The starting design is a 79-residue helical minibinder, modelled with its second and third helices lying against a PE domain-containing protein from Mycobacteriaceae.

Target sequence: MVDNEILRMRPTEVAEASAQLDALAGRVEQLLHTEAPNLSVQTGARDEVSQRVANTLNGVHDAFGASLERGATEMRETAATLRSQADDVTKLDEGFAV

Starting binder sequence: SIEREMREIAARVARESGNPGLAERNARYFRFFRRLLRRIERYLPGDPALRRDVIRLVAAIFRENGFPEELIELGAREV

Computed backbone of the complex, before any changes:
Amino acid sequence: MVDNEILRMRPTEVAEASAQLDALAGRVEQLLHTEAPNLSVQTGARDEVSQRVANTLNGVHDAFGASLERGATEMRETAATLRSQADDVTKLDEGFAV
Amino acid sequence: SIEREMREIAARVARESGNPGLAERNARYFRFFRRLLRRIERYLPGDPALRRDVIRLVAAIFRENGFPEELIELGAREV
Repeated sequence: MVDNEILRMRPTEVAEASAQLDALAGRVEQLLHTEAPNLSVQTGARDEVSQRVANTLNGVHDAFGASLERGATEMRETAATLRSQADDVTKLDEGFAV
Repeated sequence: SIEREMREIAARVARESGNPGLAERNARYFRFFRRLLRRIERYLPGDPALRRDVIRLVAAIFRENGFPEELIELGAREV
């Protein structure tokens, strides 16, 4: 049902939402890169167990980053879909002739 | 406070998973999650339906990567 509200938006509002979603995708990627040192686990302990835990968690961090990059790609694909829908509605309005 | 609640949940979830070292990781990811949600609010202020969809997408990414559901719910409470 949420999709129906988006489809009722005027073409200019849809185009603006698309641009905002593209900008958000870029900001998400920037935040991921900025926060990467804070999201990685470092240990001052040199024992084998502490180092193994840190390596495992940093491997999980790398997989999370890849998933979030794919999420940013999905945001951009959604933005492209919104833009295409706005263009299609505009073309239909222009194509109507009495 | 949200910070106190988060620390309690993160510590409990890490113990229940058999991995108490995850509490600090979960706390760091919680703060990151809230920064992302604040960006979504800031960038999509005039479109509540789209904002909800993007928040659900981000929450799904965190959930798929093992971020605890209780922390997802807490992080989204004030958005």

On binder helix 2, Tyr29, Phe32, Leu36, Ile40 and Tyr43 cover a hydrophobic stretch of the target that includes Leu24, Leu31, Leu39 and Phe64. Binder Leu44 and Asp47 sit in the following loop, and helix 3 runs back along target Met75, Leu68, Ser67 and Phe64. Every structure and outcome here is computed, and none is measured. Each variant is compared with the parent sequence, meaning the best design up to that point.

How do the binder mutations R28M, A49Y and F62W affect the thermodynamic favourability of binding?

Result: It is predicted to go down. In the parent sequence, Arg28 hydrogen-bonds to the backbone of target Asn38, Ala49 grazes target Val2 and Glu5, and Phe62 rests on target Phe64. The variant cannot be placed reliably. Methionine cannot supply arginine's hydrogen bond, but either enlarged side chain could also be responsible.

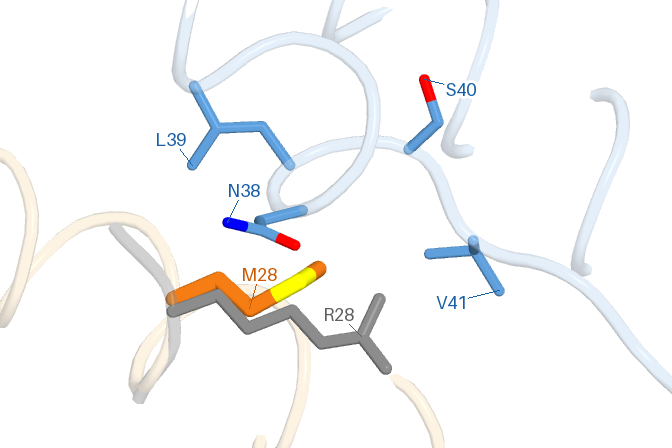
R28M, overlaid on the parent's pose, with the old side chain gray, the new one orange and target Asn38, Leu39, Ser40 and Val41 blue. Throughout, dashed lines are the polar contacts of just the one model drawn; some don't hold up in repeat predictions, and the text doesn't count them.

Is Y29S harmful or helpful?

Result: Harmful, according to the prediction. Binder Tyr29 lies against target Leu39 and Phe64 and hydrogen-bonds to target His61. No dependable pose emerges with serine, which keeps a hydroxyl but is probably too short to reach these partners.

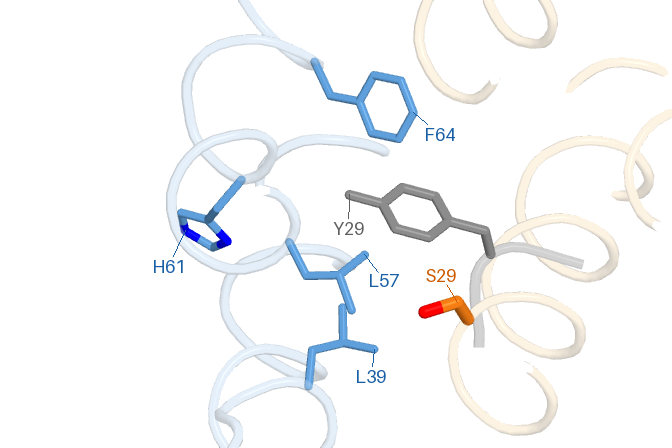
Y29S beside target Leu39, Leu57, His61 and Phe64.

Is the N65H variant a better binder than the parent sequence?

Result: Yes, it is predicted to be better. On helix 3, Asn65 touches target Phe64 and hydrogen-bonds to target Ser67. Histidine keeps both interactions and adds target Ala63, suggesting that its compact, polar ring offers more packing surface without sacrificing the bond. N65H is carried forward.

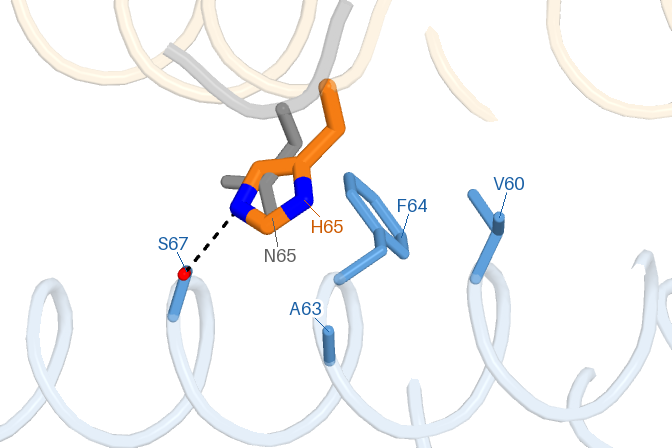
N65H beside target Val60, Ala63, Phe64 and Ser67.

What consequence do L22A, F32Y and L44S together have for binding?

Result: Predicted binding becomes much weaker. Binder Leu22 normally meets target Leu57, Leu44 meets target Gln20 and Leu24, and Phe32 nestles among target Leu31, Leu32, Leu39, Phe64 and Leu68. Shortening the leucines removes hydrophobic surface, while tyrosine may put a hydroxyl into oily surroundings. The variant's pose is uncertain, and no single mutation can be blamed.

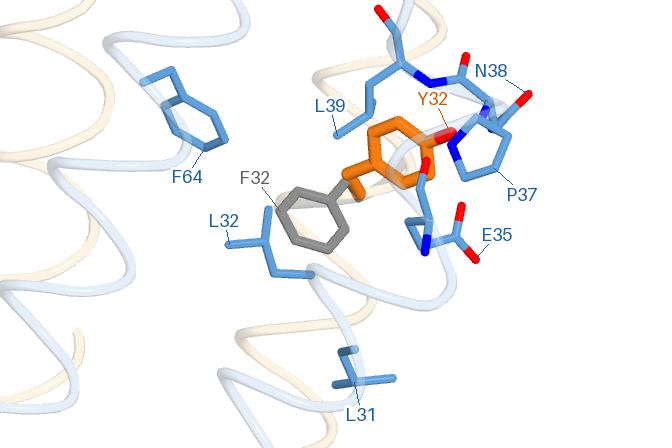
F32Y, overlaid on the parent's pose, near target Leu31, Leu32, Glu35, Leu39 and Phe64.

How does L44F affect the favourability of binding?

Result: It drops sharply in the prediction. The loop leucine fits against target Gln20 and Leu24, whereas the phenylalanine variant has no trustworthy placement. Both side chains are hydrophobic, so size or shape is the likely difficulty.

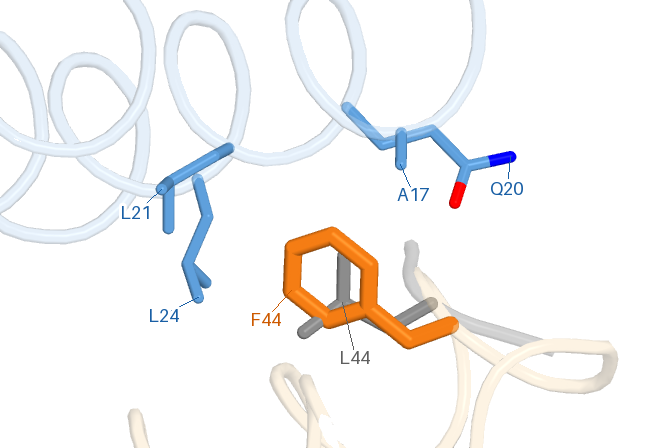
L44F with target Ala17, Gln20, Leu21 and Leu24.

Does R25E help or harm?

Result: It is predicted to do considerable harm. Arg25, on helix 2, leans on target Leu57, presumably through its long hydrocarbon stem. Glutamate may bring a negative charge too near that leucine, although the model is too uncertain to show this.

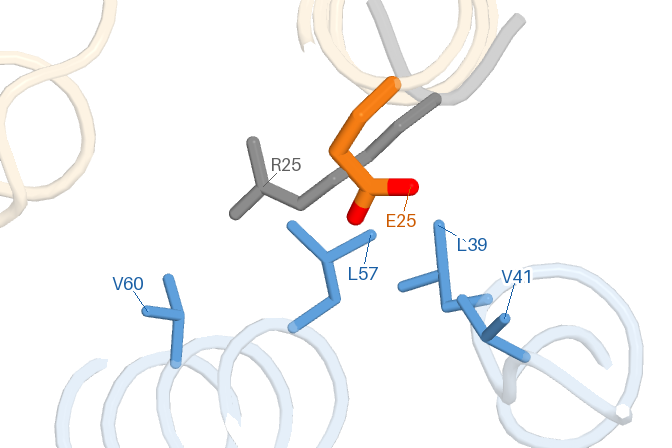
R25E near target Leu39, Val41, Leu57 and Val60.

Does the V54A variant bind better than the parent sequence?

Result: No, it is expected to be a poorer binder. Val54, on helix 3, sits against target Met75, while alanine only brushes that residue and target Leu24. Removing two methyl groups probably loosens the hydrophobic packing.

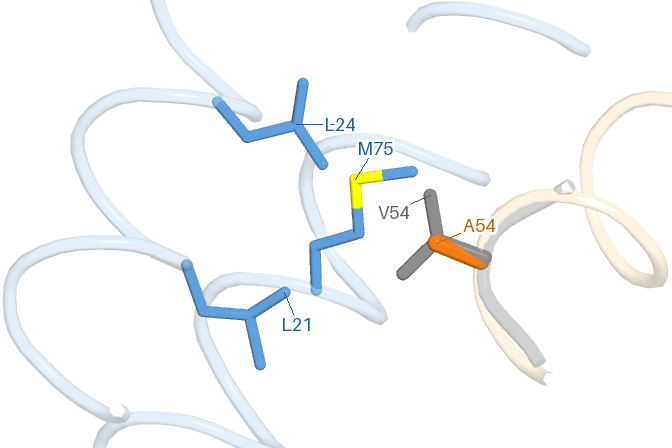
V54A facing target Leu21, Leu24 and Met75.

What happens to binding with R25M, A49V and I61W?

Result: Computed binding becomes far weaker. In the parent sequence, Arg25 contacts target Leu57, Ala49 just reaches target Glu5, and Ile61 fits against target Phe64, Ser67 and Leu68. Tryptophan could crowd that last site, but with simultaneous mutations and no reliable pose, the cause stays open.

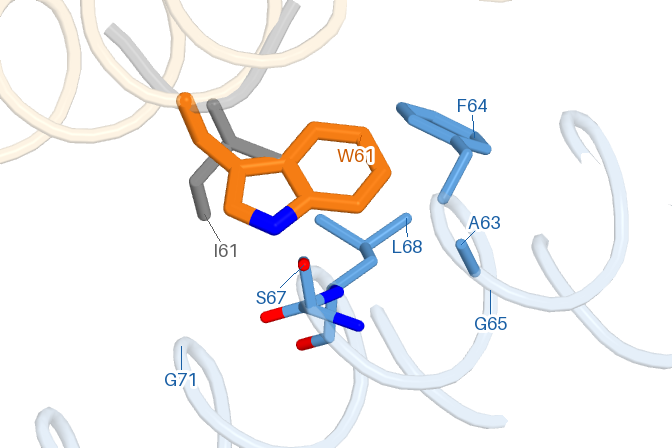
I61W, overlaid on the parent's pose, near target Phe64, Ser67, Leu68 and Gly71.

Does Y43L make binding more or less favourable?

Result: Much less favourable, as modelled. At the end of helix 2, Tyr43 spreads across target Ala23, Leu24 and Arg27. The leucine variant finds no convincing arrangement, perhaps because a smaller, branched side chain cannot cover the same surface as a flat ring.

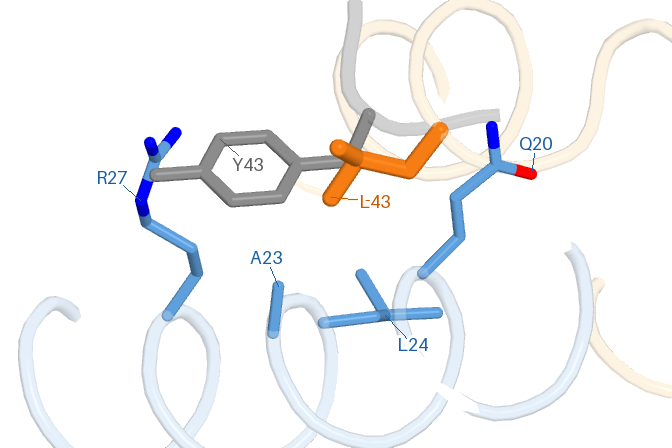
Y43L alongside target Gln20, Ala23, Leu24 and Arg27.

Is H65Y harmful or helpful?

Result: Very harmful, by prediction. Binder His65 touches target Ala63 and Phe64 while hydrogen-bonding to target Ser67. Tyrosine leaves the pose unresolved. Its larger ring and more distant polar group may be unable to reproduce that geometry.

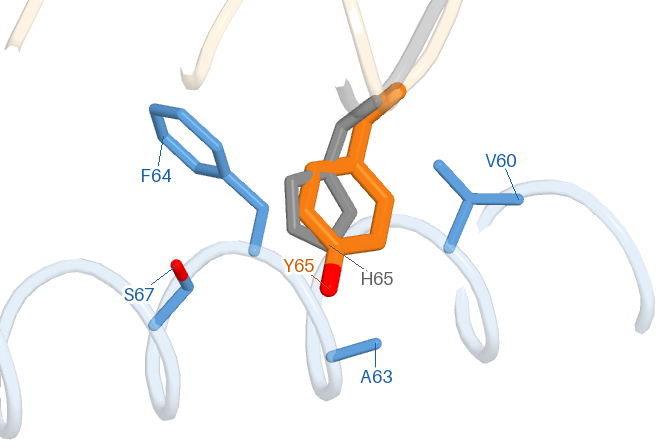
H65Y near target Val60, Ala63, Phe64 and Ser67.

Is the H65L variant a better binder than the parent sequence?

Result: No, it is predicted to be far poorer. Leucine is closer to histidine in size, but its side chain cannot hydrogen-bond to target Ser67. Although its contacts cannot be read reliably, the series suggests that binder position 65 needs both compactness and polarity.

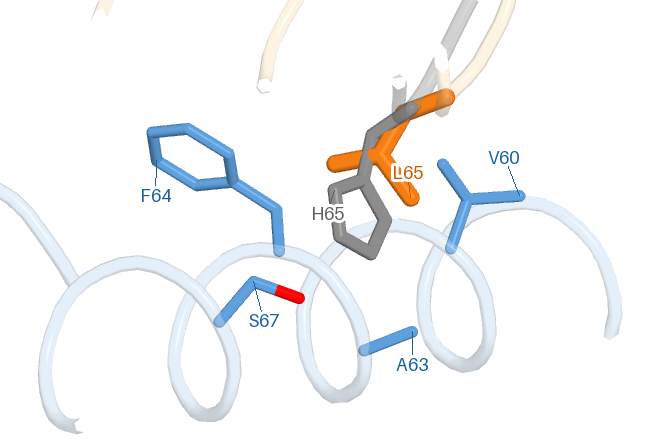
H65L against target Val60, Ala63, Phe64 and Ser67.

What consequence do R25Q, Y29F and L50Y have for binding?

Result: Binding is expected to weaken greatly. Y29F removes the hydroxyl that bonds to target His61, R25Q alters the side chain resting on target Leu57, and L50Y enlarges the one against target Leu21. Any of these could contribute, and the variant yields no dependable structure.

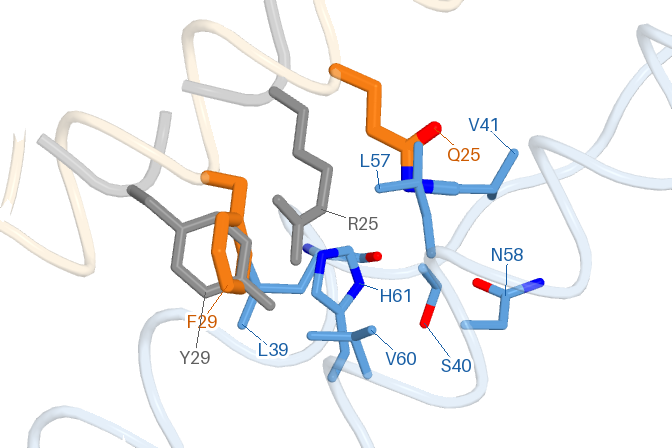
Y29F and R25Q near target Leu39, Val41, Leu57, Val60 and His61.

How is the favourability of binding affected by R25V?

Result: It falls steeply in the calculation. Valine is hydrophobic, yet it may be too short to replace arginine against target Leu57, and its branching next to the backbone suits helices poorly. Both explanations are tentative, since the binder's placement is unclear.

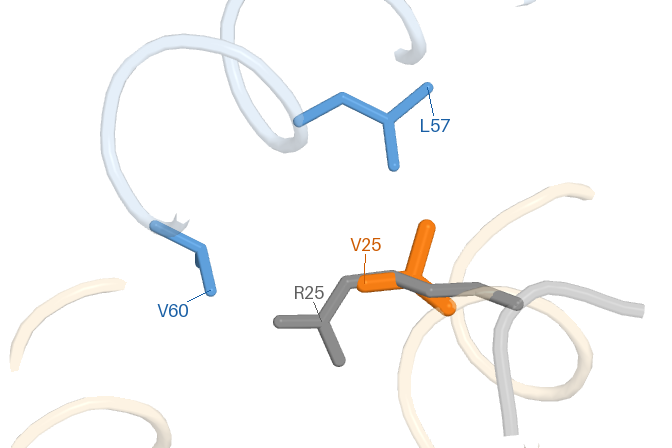
R25V next to target Leu57 and Val60.

Does F32R help or harm?

Result: The predicted harm is large. Binder Phe32 occupies the target's leucine-rich patch beside Phe64, and no credible pose is found with arginine. Target Glu35 is nearby, but a possible salt bridge probably cannot repay the cost of burying a charge and losing the ring.

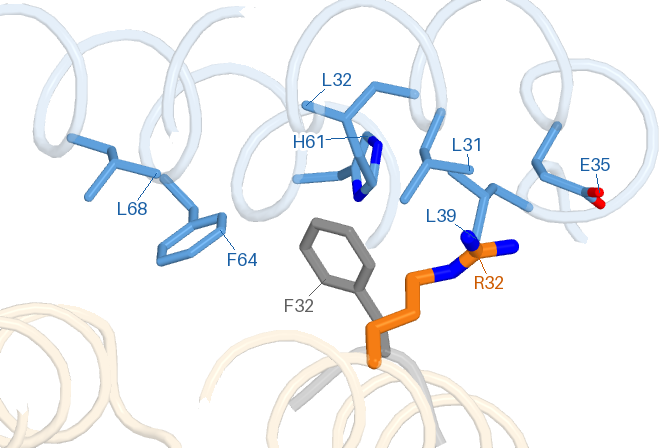
F32R among target Leu31, Leu32, Glu35, Leu39, Phe64 and Leu68.

Does the D47F variant bind better than the parent sequence?

Result: Yes, it is predicted to be far better. In the binder's loop, Asp47 only skims target Ala17, whereas phenylalanine settles against target Met9, Glu16 and Ala17. The backbones of binder Ala49 and Leu50 also gain hydrogen bonds to target Glu5, and Ala49 packs against it. The ring plausibly covers unused surface while removing a negative charge from an acidic neighbourhood. D47F joins N65H in the parent sequence.

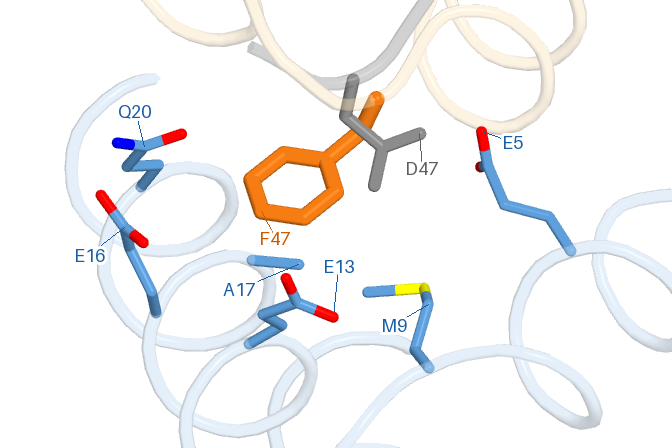
D47F with target Glu5, Met9, Glu13, Glu16, Ala17 and Gln20.

What does L44I do to binding?

Result: Modelled binding becomes weaker. Binder Leu44 reaches target Gln20, Leu21 and Leu24, but isoleucine retains only Leu24. Binder Phe47 picks up a contact with target Glu5, apparently without making up the loss. As with L44F, shape seems to matter even when the side chain stays hydrophobic.

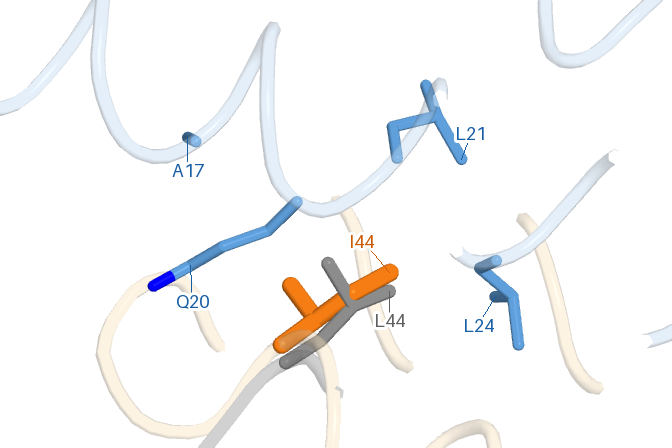
L44I beside target Ala17, Gln20, Leu21 and Leu24.

How do G21A, R25H and D53Q affect the favourability of binding?

Result: It is predicted to go up. Binder Gly21 has no consistent contact, while alanine lightly touches target Val41, Val53 and Leu57. His25 keeps arginine's contact with target Leu57 but loses the one with Val41. Gln53, like the aspartate it replaces, rests on target Val2, which binder Ala49 now meets too. Alanine may steady helix 2, and glutamine may ease repulsion near the target's acidic N-terminal region, but none of the mutations is tested alone. All three are carried forward.

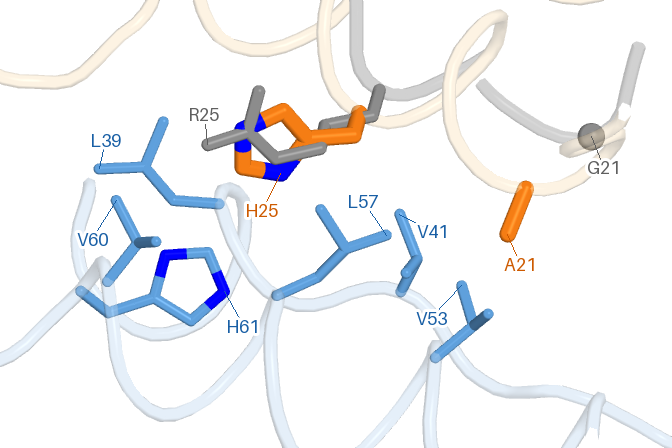
R25H and G21A near target Leu39, Val41, Val53, Leu57 and Val60.

Is I40Y harmful or helpful?

Result: Markedly harmful, the prediction says. On helix 2, both isoleucine and tyrosine contact target Leu24, though neighbouring binder Arg39 loses its packing against target Arg27. The bulkier ring may disturb the fit, but this small change in contacts does not explain so large a loss.

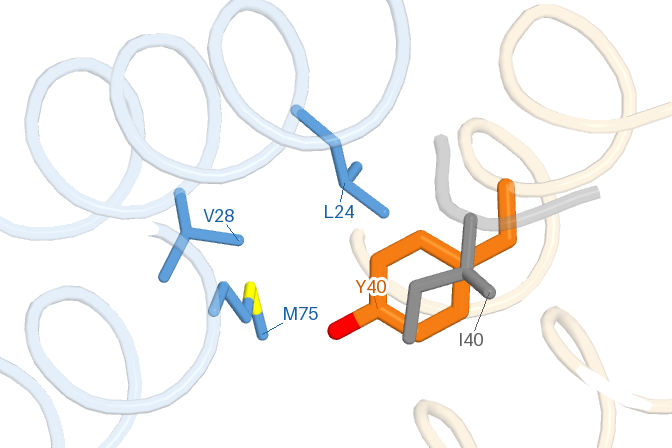
I40Y facing target Leu24, Val28 and Met75.

The best design overall carries G21A, R25H, D47F, D53Q and N65H. It is predicted to bind far better than the starting design, and its interface is modelled with confidence.

Final binder sequence: SIEREMREIAARVARESGNPALAEHNARYFRFFRRLLRRIERYLPGFPALRRQVIRLVAAIFREHGFPEELIELGAREV

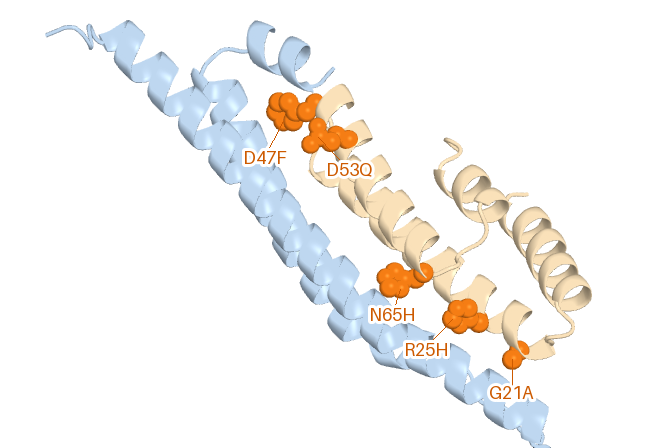
The final complex, with the target pale blue, the binder pale orange and side chains that differ from the start as orange spheres.

For this target, the predictions favour a closely fitted hydrophobic face supported by hydrogen bonds. On binder helix 2, that means Phe32 in the target's leucine-rich patch, Tyr29 reaching target Phe64 and His61, and Ile40 and the broad ring of Tyr43 over target Leu24. In the loop, they favour leucine at 44 and phenylalanine in place of aspartate at 47, the largest improvement from one mutation. On helix 3, they favour valine over alanine at 54, against target Met75, and a compact polar ring at 65 that both packs and bonds to target Ser67. Binder Ala21, His25 and Gln53 are supported only as a group, although they suggest that position 25 can do without arginine.

The predictions disfavour a charged arginine at binder position 32, glutamate or valine at 25, and the smaller side chains tried at 29, 43 and 54. They also disfavour larger rings at 40, 44 and 65, and the loss of hydrogen bonding at 65. Added bulk fares best where the binder makes little contact, while positions that already fit appear to tolerate little change in shape.